# Minibinder variants against an Aurantimonas endophytica DUF4214 protein

The target is the DUF4214 domain-containing protein from Aurantimonas endophytica, possibly a single domain of it.

Target sequence: MALTTHDVIGYYSLILGEKPEPMEVAYYLQMFEDVWSLRQRLEFIANCRASSALSARTHQAAPAENHATASIKN

Starting binder sequence: MSEEMKERQLELLLGELREIAGYLERQGDPEMERPIELIEEAIELFEAVANGEDFEEVKEEIIELLEELEGQSEQMARVAQPYLTVIRKM

A model of the two together, with the target as the first chain:
Amino acid sequence: MALTTHDVIGYYSLILGEKPEPMEVAYYLQMFEDVWSLRQRLEFIANCRASSALSARTHQAAPAENHATASIKN
Amino acid sequence: MSEEMKERQLELLLGELREIAGYLERQGDPEMERPIELIEEAIELFEAVANGEDFEEVKEEIIELLEELEGQSEQMARVAQPYLTVIRKM
Repeated sequence: MALTTHDVIGYYSLILGEKPEPMEVAYYLQMFEDVWSLRQRLEFIANCRASSALSARTHQAAPAENHATASIKN
Repeated sequence: MSEEMKERQLELLLGELREIAGYLERQGDPEMERPIELIEEAIELFEAVANGEDFEEVKEEIIELLEELEGQSEQMARVAQPYLTVIRKM
């Protein structure tokens, strides 16, 4: 019924792919009272991270200077 | 809650807000312009605390920003509400 330490460790690891530190466990226990809400937040964070990883690969692939109009004014 | 624990939780909050702001910026949705502004203003206040400002001096301003974020949409309310829960207890 209530959210437990084991719930947080398990879902954090499953969804984010890494083990949480004790402080992170305490943090999520403070925020949420049920597994459903915890999972929704962790999945949202995972989506944010997936988006960031894609952006990082794009930046790595195209580090060249842009010929944007801003360069004309300088 | 100890001051050390509070400081660590503020660092976690800041990190998550940075991830969320970056995600929303990458979406490019014009409807997210105001939510992004609110999150970035909150980030600036959390960064000020991380650099030595007194959390109690900015706490209410952070709450006001997050309450305005909560009012933007149902999606943003789900984003903001857990952070408000933690901050109000600090």

Every structure and every change in binding described here is a computed prediction, not a measurement.

## Binder helix 1 and target Tyr27 and Tyr28

The variant with p.Glu16Lys and p.Lys89Tyr shows greatly reduced predicted binding relative to its parent, the best design so far. In the parent, binder Glu16 on helix 1 hydrogen-bonds to target Tyr27 and Tyr28 and packs against Tyr27 and Ile45, while binder Lys89 on helix 4 only grazes target Gln30. The variant cannot be placed reliably on the target. Lysine reverses the charge at position 16 and cannot accept hydrogen bonds from tyrosine hydroxyls, making it the likelier cause.

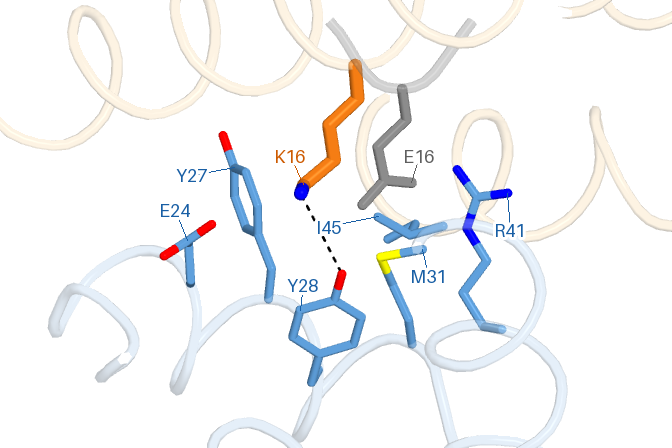
Binder p.Glu16Lys near target Tyr27, Tyr28, Arg41 and Ile45, with the old side chain gray, the new one orange and target residues blue. These views use one predicted model apiece and draw its polar contacts as dashes; the text counts only contacts that most of the models share.

Consider p.Glu16Gln with p.Lys89Arg. Relative to the parent, predicted affinity is sharply lowered, and again no dependable pose emerges. Both substitutions are conservative: arginine keeps the charge at binder position 89, and glutamine keeps the shape of Glu16 and some of its ability to hydrogen-bond. If position 16 is responsible, the site may need the charged carboxylate itself.

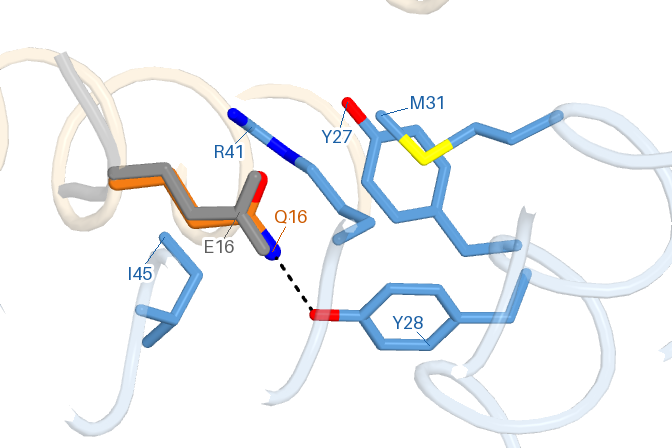
Binder p.Glu16Gln with target Tyr27, Tyr28, Met31, Arg41 and Ile45.

Given p.Glu16Ser and p.Tyr23Trp, the model expects severely diminished binding. Serine is probably too short to reach the target tyrosines. Binder Tyr23, further along helix 1, lies against target Phe44, Cys48 and Ser51, where tryptophan would need more room. Without a trustworthy pose, the loss cannot be assigned to either substitution, and the starting design remains the parent.

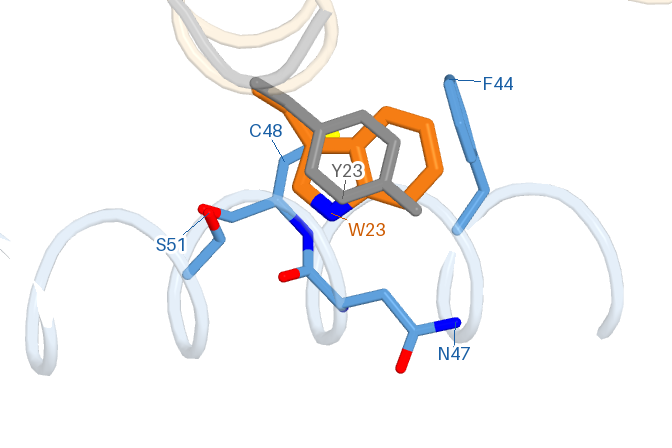
Binder p.Tyr23Trp, overlaid on the parent's pose, with target Phe44, Asn47, Cys48 and Ser51.

## The binder and the target surface from Phe44 to Ser55

Carrying p.Glu19Leu and p.Lys89Glu, the binder is predicted to bind better than the parent. Binder Glu19 on helix 1 forms a salt bridge with target Arg49, and leucine packs against that arginine instead, plausibly using the nonpolar part of its long side chain. On helix 4, Glu89 turns a glancing contact with target Gln30 into a hydrogen bond. Elsewhere, binder Gln9 stops packing on target Tyr27, and binder Arg26 loses its hydrogen bond to the backbone of target Cys48. Either substitution could supply the net gain, and both are carried forward.

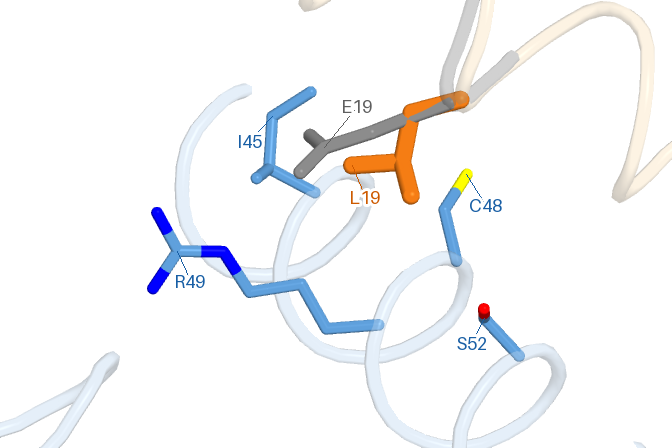
Binder p.Glu19Leu with target Ile45, Cys48, Arg49 and Ser52.

Assuming the binder acquires p.Leu13Val and p.Leu19Phe, the modelled complex is much less stable. At position 13 of helix 1, valine still packs on target Tyr27, as leucine does. Phe19 keeps the contact with target Arg49 and extends to Cys48 and Ser52, while binder Ile20 gains target Ile45 and binder Val86 gains target Tyr27. These broader contacts do not explain the loss. Valine's poorer fit to a helix or crowding by the ring might contribute, but neither substitution is kept.

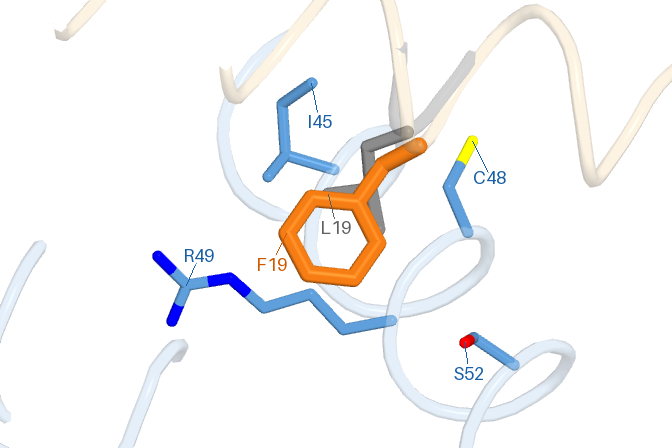
Binder p.Leu19Phe with target Ile45, Cys48, Arg49 and Ser52.

The p.Glu44Ser variant shows essentially unchanged predicted binding. Binder position 44 is on helix 2, and neither glutamate nor serine makes a lasting contact with the target, which probably explains why the charge can go with so little effect. The parent keeps Glu44.

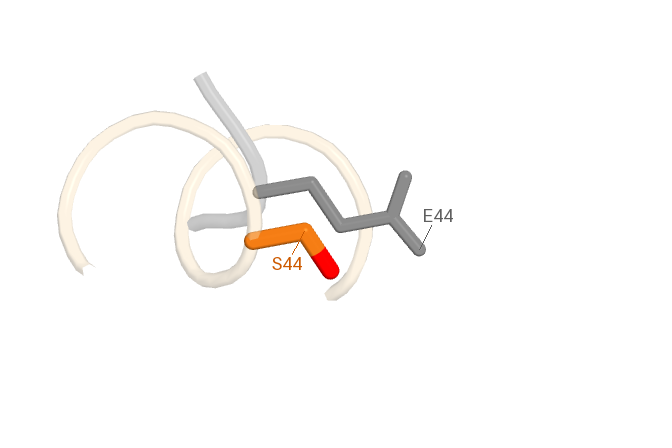
Binder p.Glu44Ser, with no target residue close enough to draw.

Consider p.Arg8Asp with p.Arg26His, toward opposite ends of helix 1. The computed affinity falls far below the parent's. Binder Arg8 forms a salt bridge with Glu21, in a target loop, and packs on target Met23. Aspartate keeps the packing but loses the bridge and brings a like charge toward Glu21. Binder Arg26 hydrogen-bonds to target Ser51 and packs on Ser51 and Ser52, whereas the shorter histidine only brushes Ser51 and Ser55. Losing polar anchors at both ends probably outweighs the new packing of binder Gln9 on target Tyr27 and binder Leu12 on target Met23.

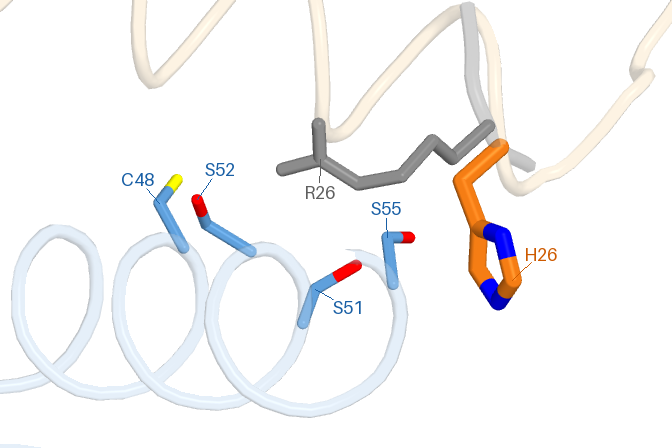
Binder p.Arg26His with target Cys48, Ser51, Ser52 and Ser55.

Given p.Glu16Val alone, the model expects greatly diminished binding and finds no reliable pose. This variant isolates binder position 16, so replacing the glutamate is enough to disrupt the predicted complex. Valine is short, uncharged and unable to hydrogen-bond to target Tyr27 and Tyr28. Together with the earlier variants, this suggests that the site needs both the reach and the carboxylate of glutamate.

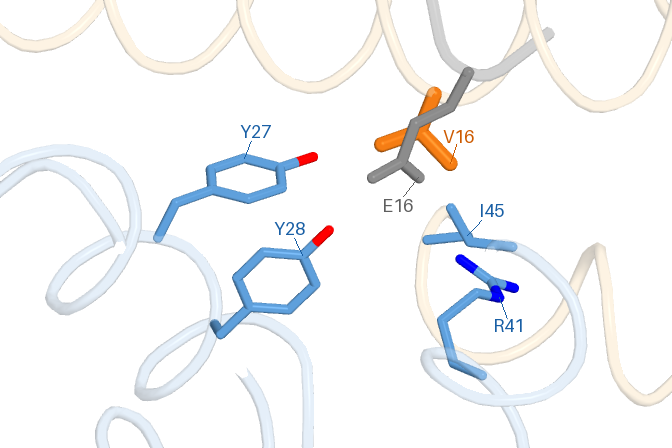
Binder p.Glu16Val with target Tyr27, Tyr28, Arg41 and Ile45.

Carrying p.Tyr23Trp and p.Arg26Tyr, the binder is predicted to bind worse than the parent. Binder Tyr23 at this stage packs on target Phe44, Asn47, Cys48 and Ser51, and tryptophan retains only Phe44 and Cys48. Tyr26 rests on target Ser55, giving up the arginine's hydrogen bond to Ser51 and its packing on Ser51 and Ser52. Binder Glu4 gains a contact with target Met23, apparently too little to compensate. As with histidine, a ring at position 26 seems a poor stand-in for a long, flexible hydrogen-bond donor, though Trp23 may share the cost.

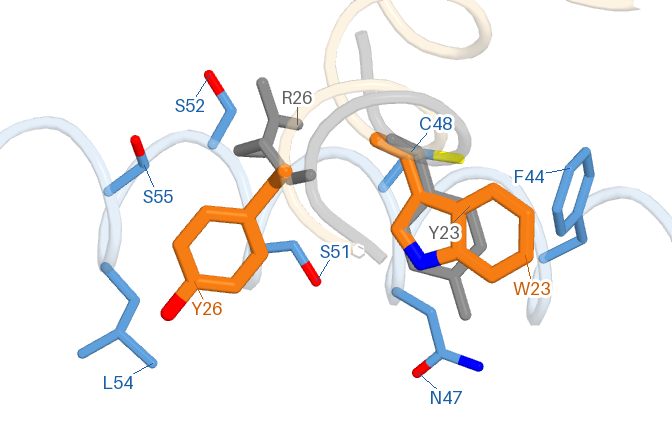
Binder p.Tyr23Trp and p.Arg26Tyr with target Phe44, Asn47, Cys48, Ser51, Ser52 and Ser55.

## The binder around target Arg41

Assuming the binder acquires p.Glu16Ile and p.Val79Phe, the complex is expected to be far less stable, and its geometry is uncertain. Binder Val79 on helix 4 packs on target Phe44 and hydrogen-bonds through its backbone to target Arg41, an arrangement that a large ring might disturb. However, isoleucine removes the Glu16 carboxylate just as valine does, which could account for the whole loss. The variant therefore says little about Phe79.

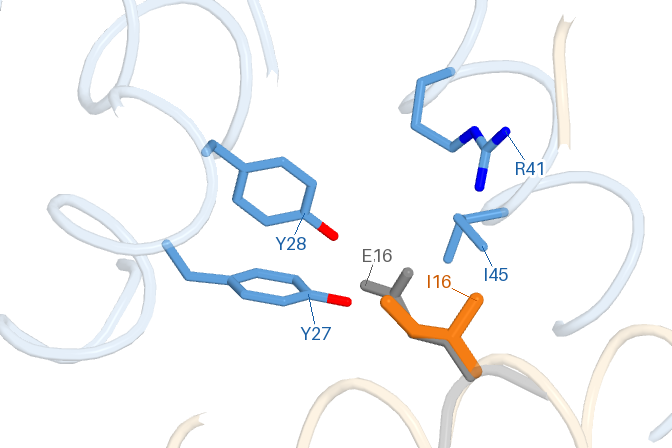
Binder p.Glu16Ile, overlaid on the parent's pose, with target Tyr27, Tyr28, Arg41 and Ile45.

The p.Arg78His variant shows about the same predicted binding as the parent. Binder Arg78 on helix 4 hydrogen-bonds to target Arg41 through its backbone, and histidine preserves that bond. A main-chain contact would be expected to depend little on the side chain. The substitution is not carried forward.

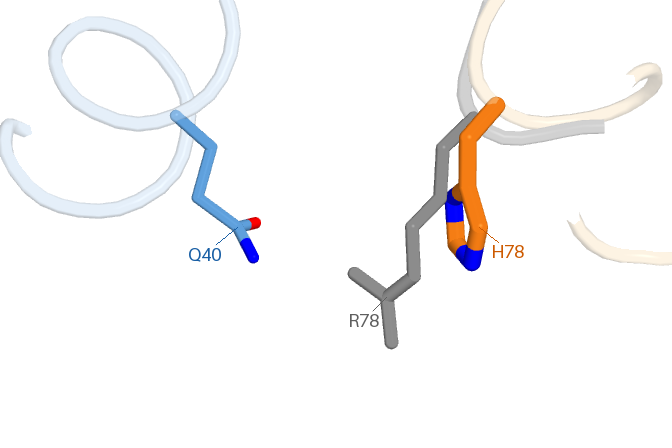
Binder p.Arg78His with target Gln40.

Consider p.Val79Gln with p.Thr85Arg, both on helix 4. Predicted affinity is lowered relative to the parent. Gln79 still packs on target Phe44 and hydrogen-bonds to target Arg41, though the valine's backbone bond is no longer seen. Where binder Thr85 only skims target Gln30, arginine packs on target Met31 and hydrogen-bonds to its backbone. The contacts give no clear reason for the decline. One possibility is that a polar amide suits the Phe44 ring less well than valine does.

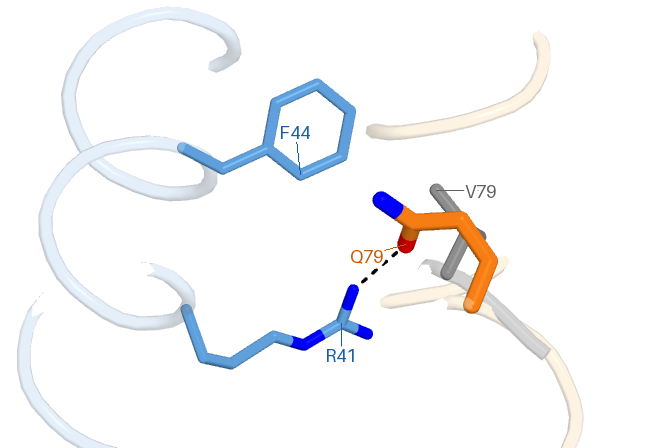
Binder p.Val79Gln with target Arg41 and Phe44.

Given p.Tyr83Phe, the model expects improved binding. Binder Tyr83 on helix 4 packs on target Met31 and Arg41 and hydrogen-bonds to Arg41. Phenylalanine keeps the packing without the hydrogen bond. Target Arg41 now forms a salt bridge with binder Glu16 and packs against binder Pro82, while its bond to the backbone of binder Arg78 disappears. Binder Leu19 also gains target Ile45. Removing the hydroxyl may free Arg41 to pair with the glutamate, a stronger partner. The gain belongs to this single substitution, and the variant becomes the parent.

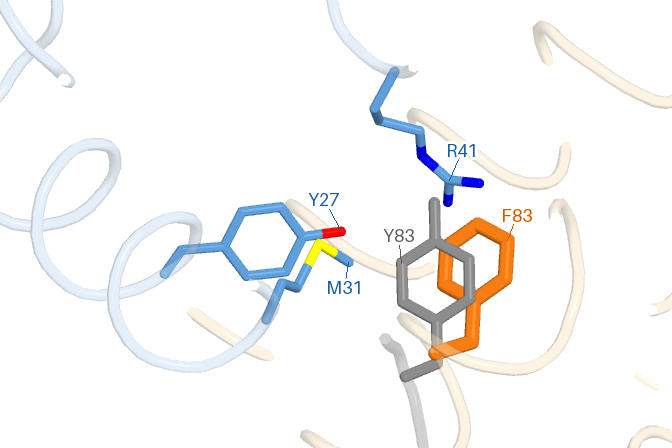
Binder p.Tyr83Phe with target Tyr27, Met31 and Arg41.

## The binder and the target helix from Met23 to Met31

Carrying p.Leu12Met and p.Tyr23Phe, the binder is predicted to bind much worse than the parent, with no convincing pose. Binder Leu12 on helix 1 packs on target Glu24 and Tyr27, and methionine replaces its branched shape with a more flexible chain. Phe23 removes the hydroxyl from a ring lying against target Phe44, Asn47, Cys48 and Ser51. That hydroxyl may suit the polar edge of the patch, but Tyr23 shows no hydrogen bond to the target, and the known contacts leave so large a loss unexplained.

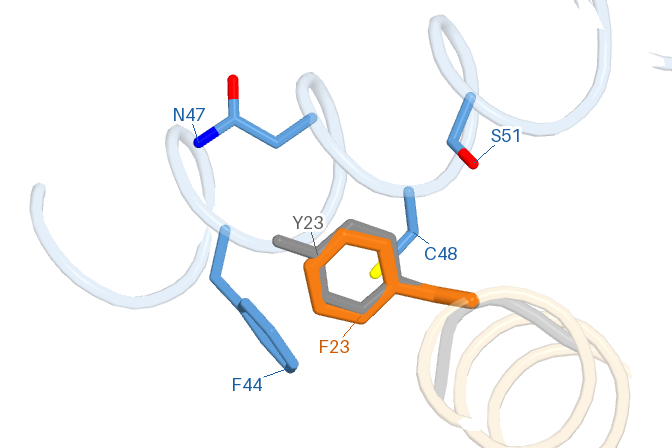
Binder p.Tyr23Phe, overlaid on the parent's pose, with target Phe44, Asn47, Cys48 and Ser51.

Assuming the binder acquires p.Gln9Phe and p.Arg78Met, the modelled complex is more stable. On helix 1, Phe9 trades the glutamine's hydrogen bond to target Gln30 for packing on target Ala26 and Tyr27, where the small alanine plausibly leaves room for a ring. Binder Arg78 hardly contacts target Arg41 in this parent, and methionine is similarly distant from Gln40 and Arg41. Binder Glu4 gains target Met23, and binder Thr85 gains target Met31. Phe9 looks the likelier source of the improvement, although removing a positive charge near Arg41 could also help. Both substitutions are carried forward.

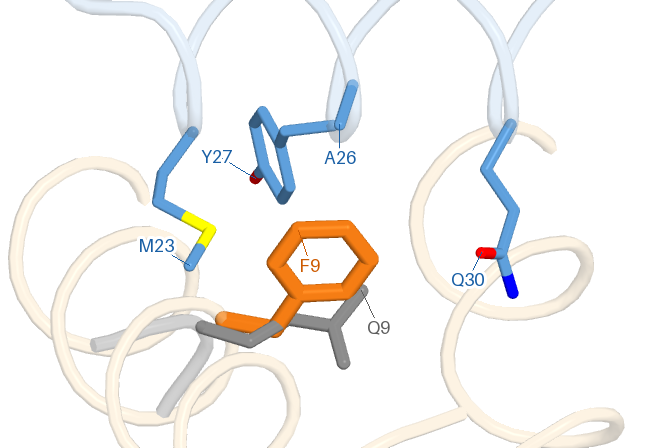
Binder p.Gln9Phe with target Met23, Ala26, Tyr27 and Gln30.

The variant with p.Met5Leu and p.Val86Thr shows reduced predicted binding. On helix 1, Leu5 packs on target Met23, which the methionine only grazes. On helix 4, binder Val86 packs on target Tyr27 and Met31, whereas threonine makes only faint contact with Gln30 and Met31, perhaps because its hydroxyl is unwelcome on this nonpolar patch. Binder Arg8 also loses its salt bridge with target Glu21, and binder Glu4 and Thr85 lose their packing on target Met23 and Met31, respectively. Either substitution could contribute, and neither is kept.

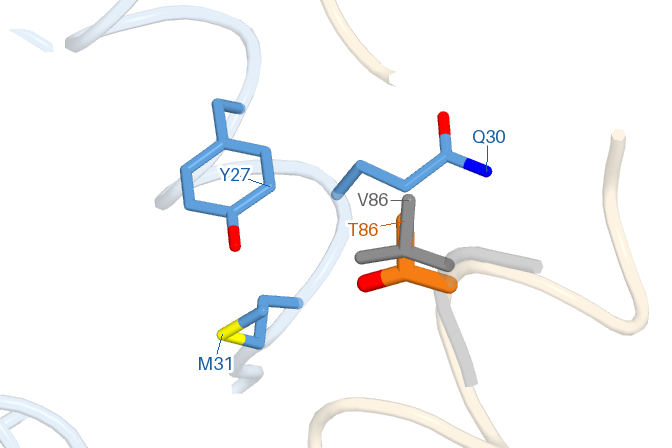
Binder p.Val86Thr with target Tyr27, Gln30 and Met31.

## The whole interface

The best design carries p.Gln9Phe, p.Glu19Leu, p.Arg78Met, p.Tyr83Phe and p.Lys89Glu. It is predicted to bind far better than the starting design, with a confidently modelled interface.

Final binder sequence: MSEEMKERFLELLLGELRLIAGYLERQGDPEMERPIELIEEAIELFEAVANGEDFEEVKEEIIELLEELEGQSEQMAMVAQPFLTVIREM

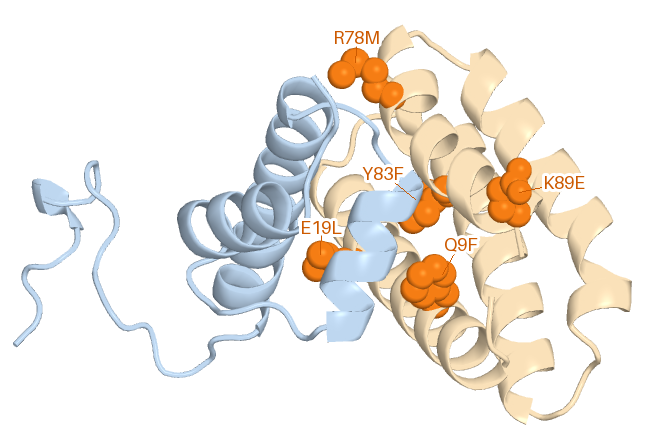
The final complex, with the target pale blue, the binder pale orange and side chains that differ from the start as orange spheres.

Above all, the predictions favor glutamate at binder position 16, hydrogen-bonded to target Tyr27 and Tyr28 and paired with target Arg41. Every variant that replaces it loses a reliable pose. They also favor phenylalanine over tyrosine at binder position 83, against the same arginine.

Around this polar center, the models prefer nonpolar packing, although the evidence comes from paired substitutions. Binder Phe9, Leu12, Leu13 and Val86 gather around target Tyr27, and binder Leu19 meets target Ile45, Cys48 and Arg49. Binder Ile20, Tyr23 and Val79 cover target Phe44, while binder Pro82, Thr85 and Val86 cover target Met31. Toward the ends of helix 1, the favored design keeps Arg8 for target Glu21 and Arg26 for target Ser51. Binder positions 44 and 78 appear tolerant, and Glu89 has no steady contact in the final model.

Beyond protecting Glu16, the predictions argue for caution with an acid at binder position 8, rings at 19 or 26, replacements for Tyr23, and polar side chains at 79 or 86, each tested only alongside another substitution. Added contacts alone do not ensure better predicted binding to this target.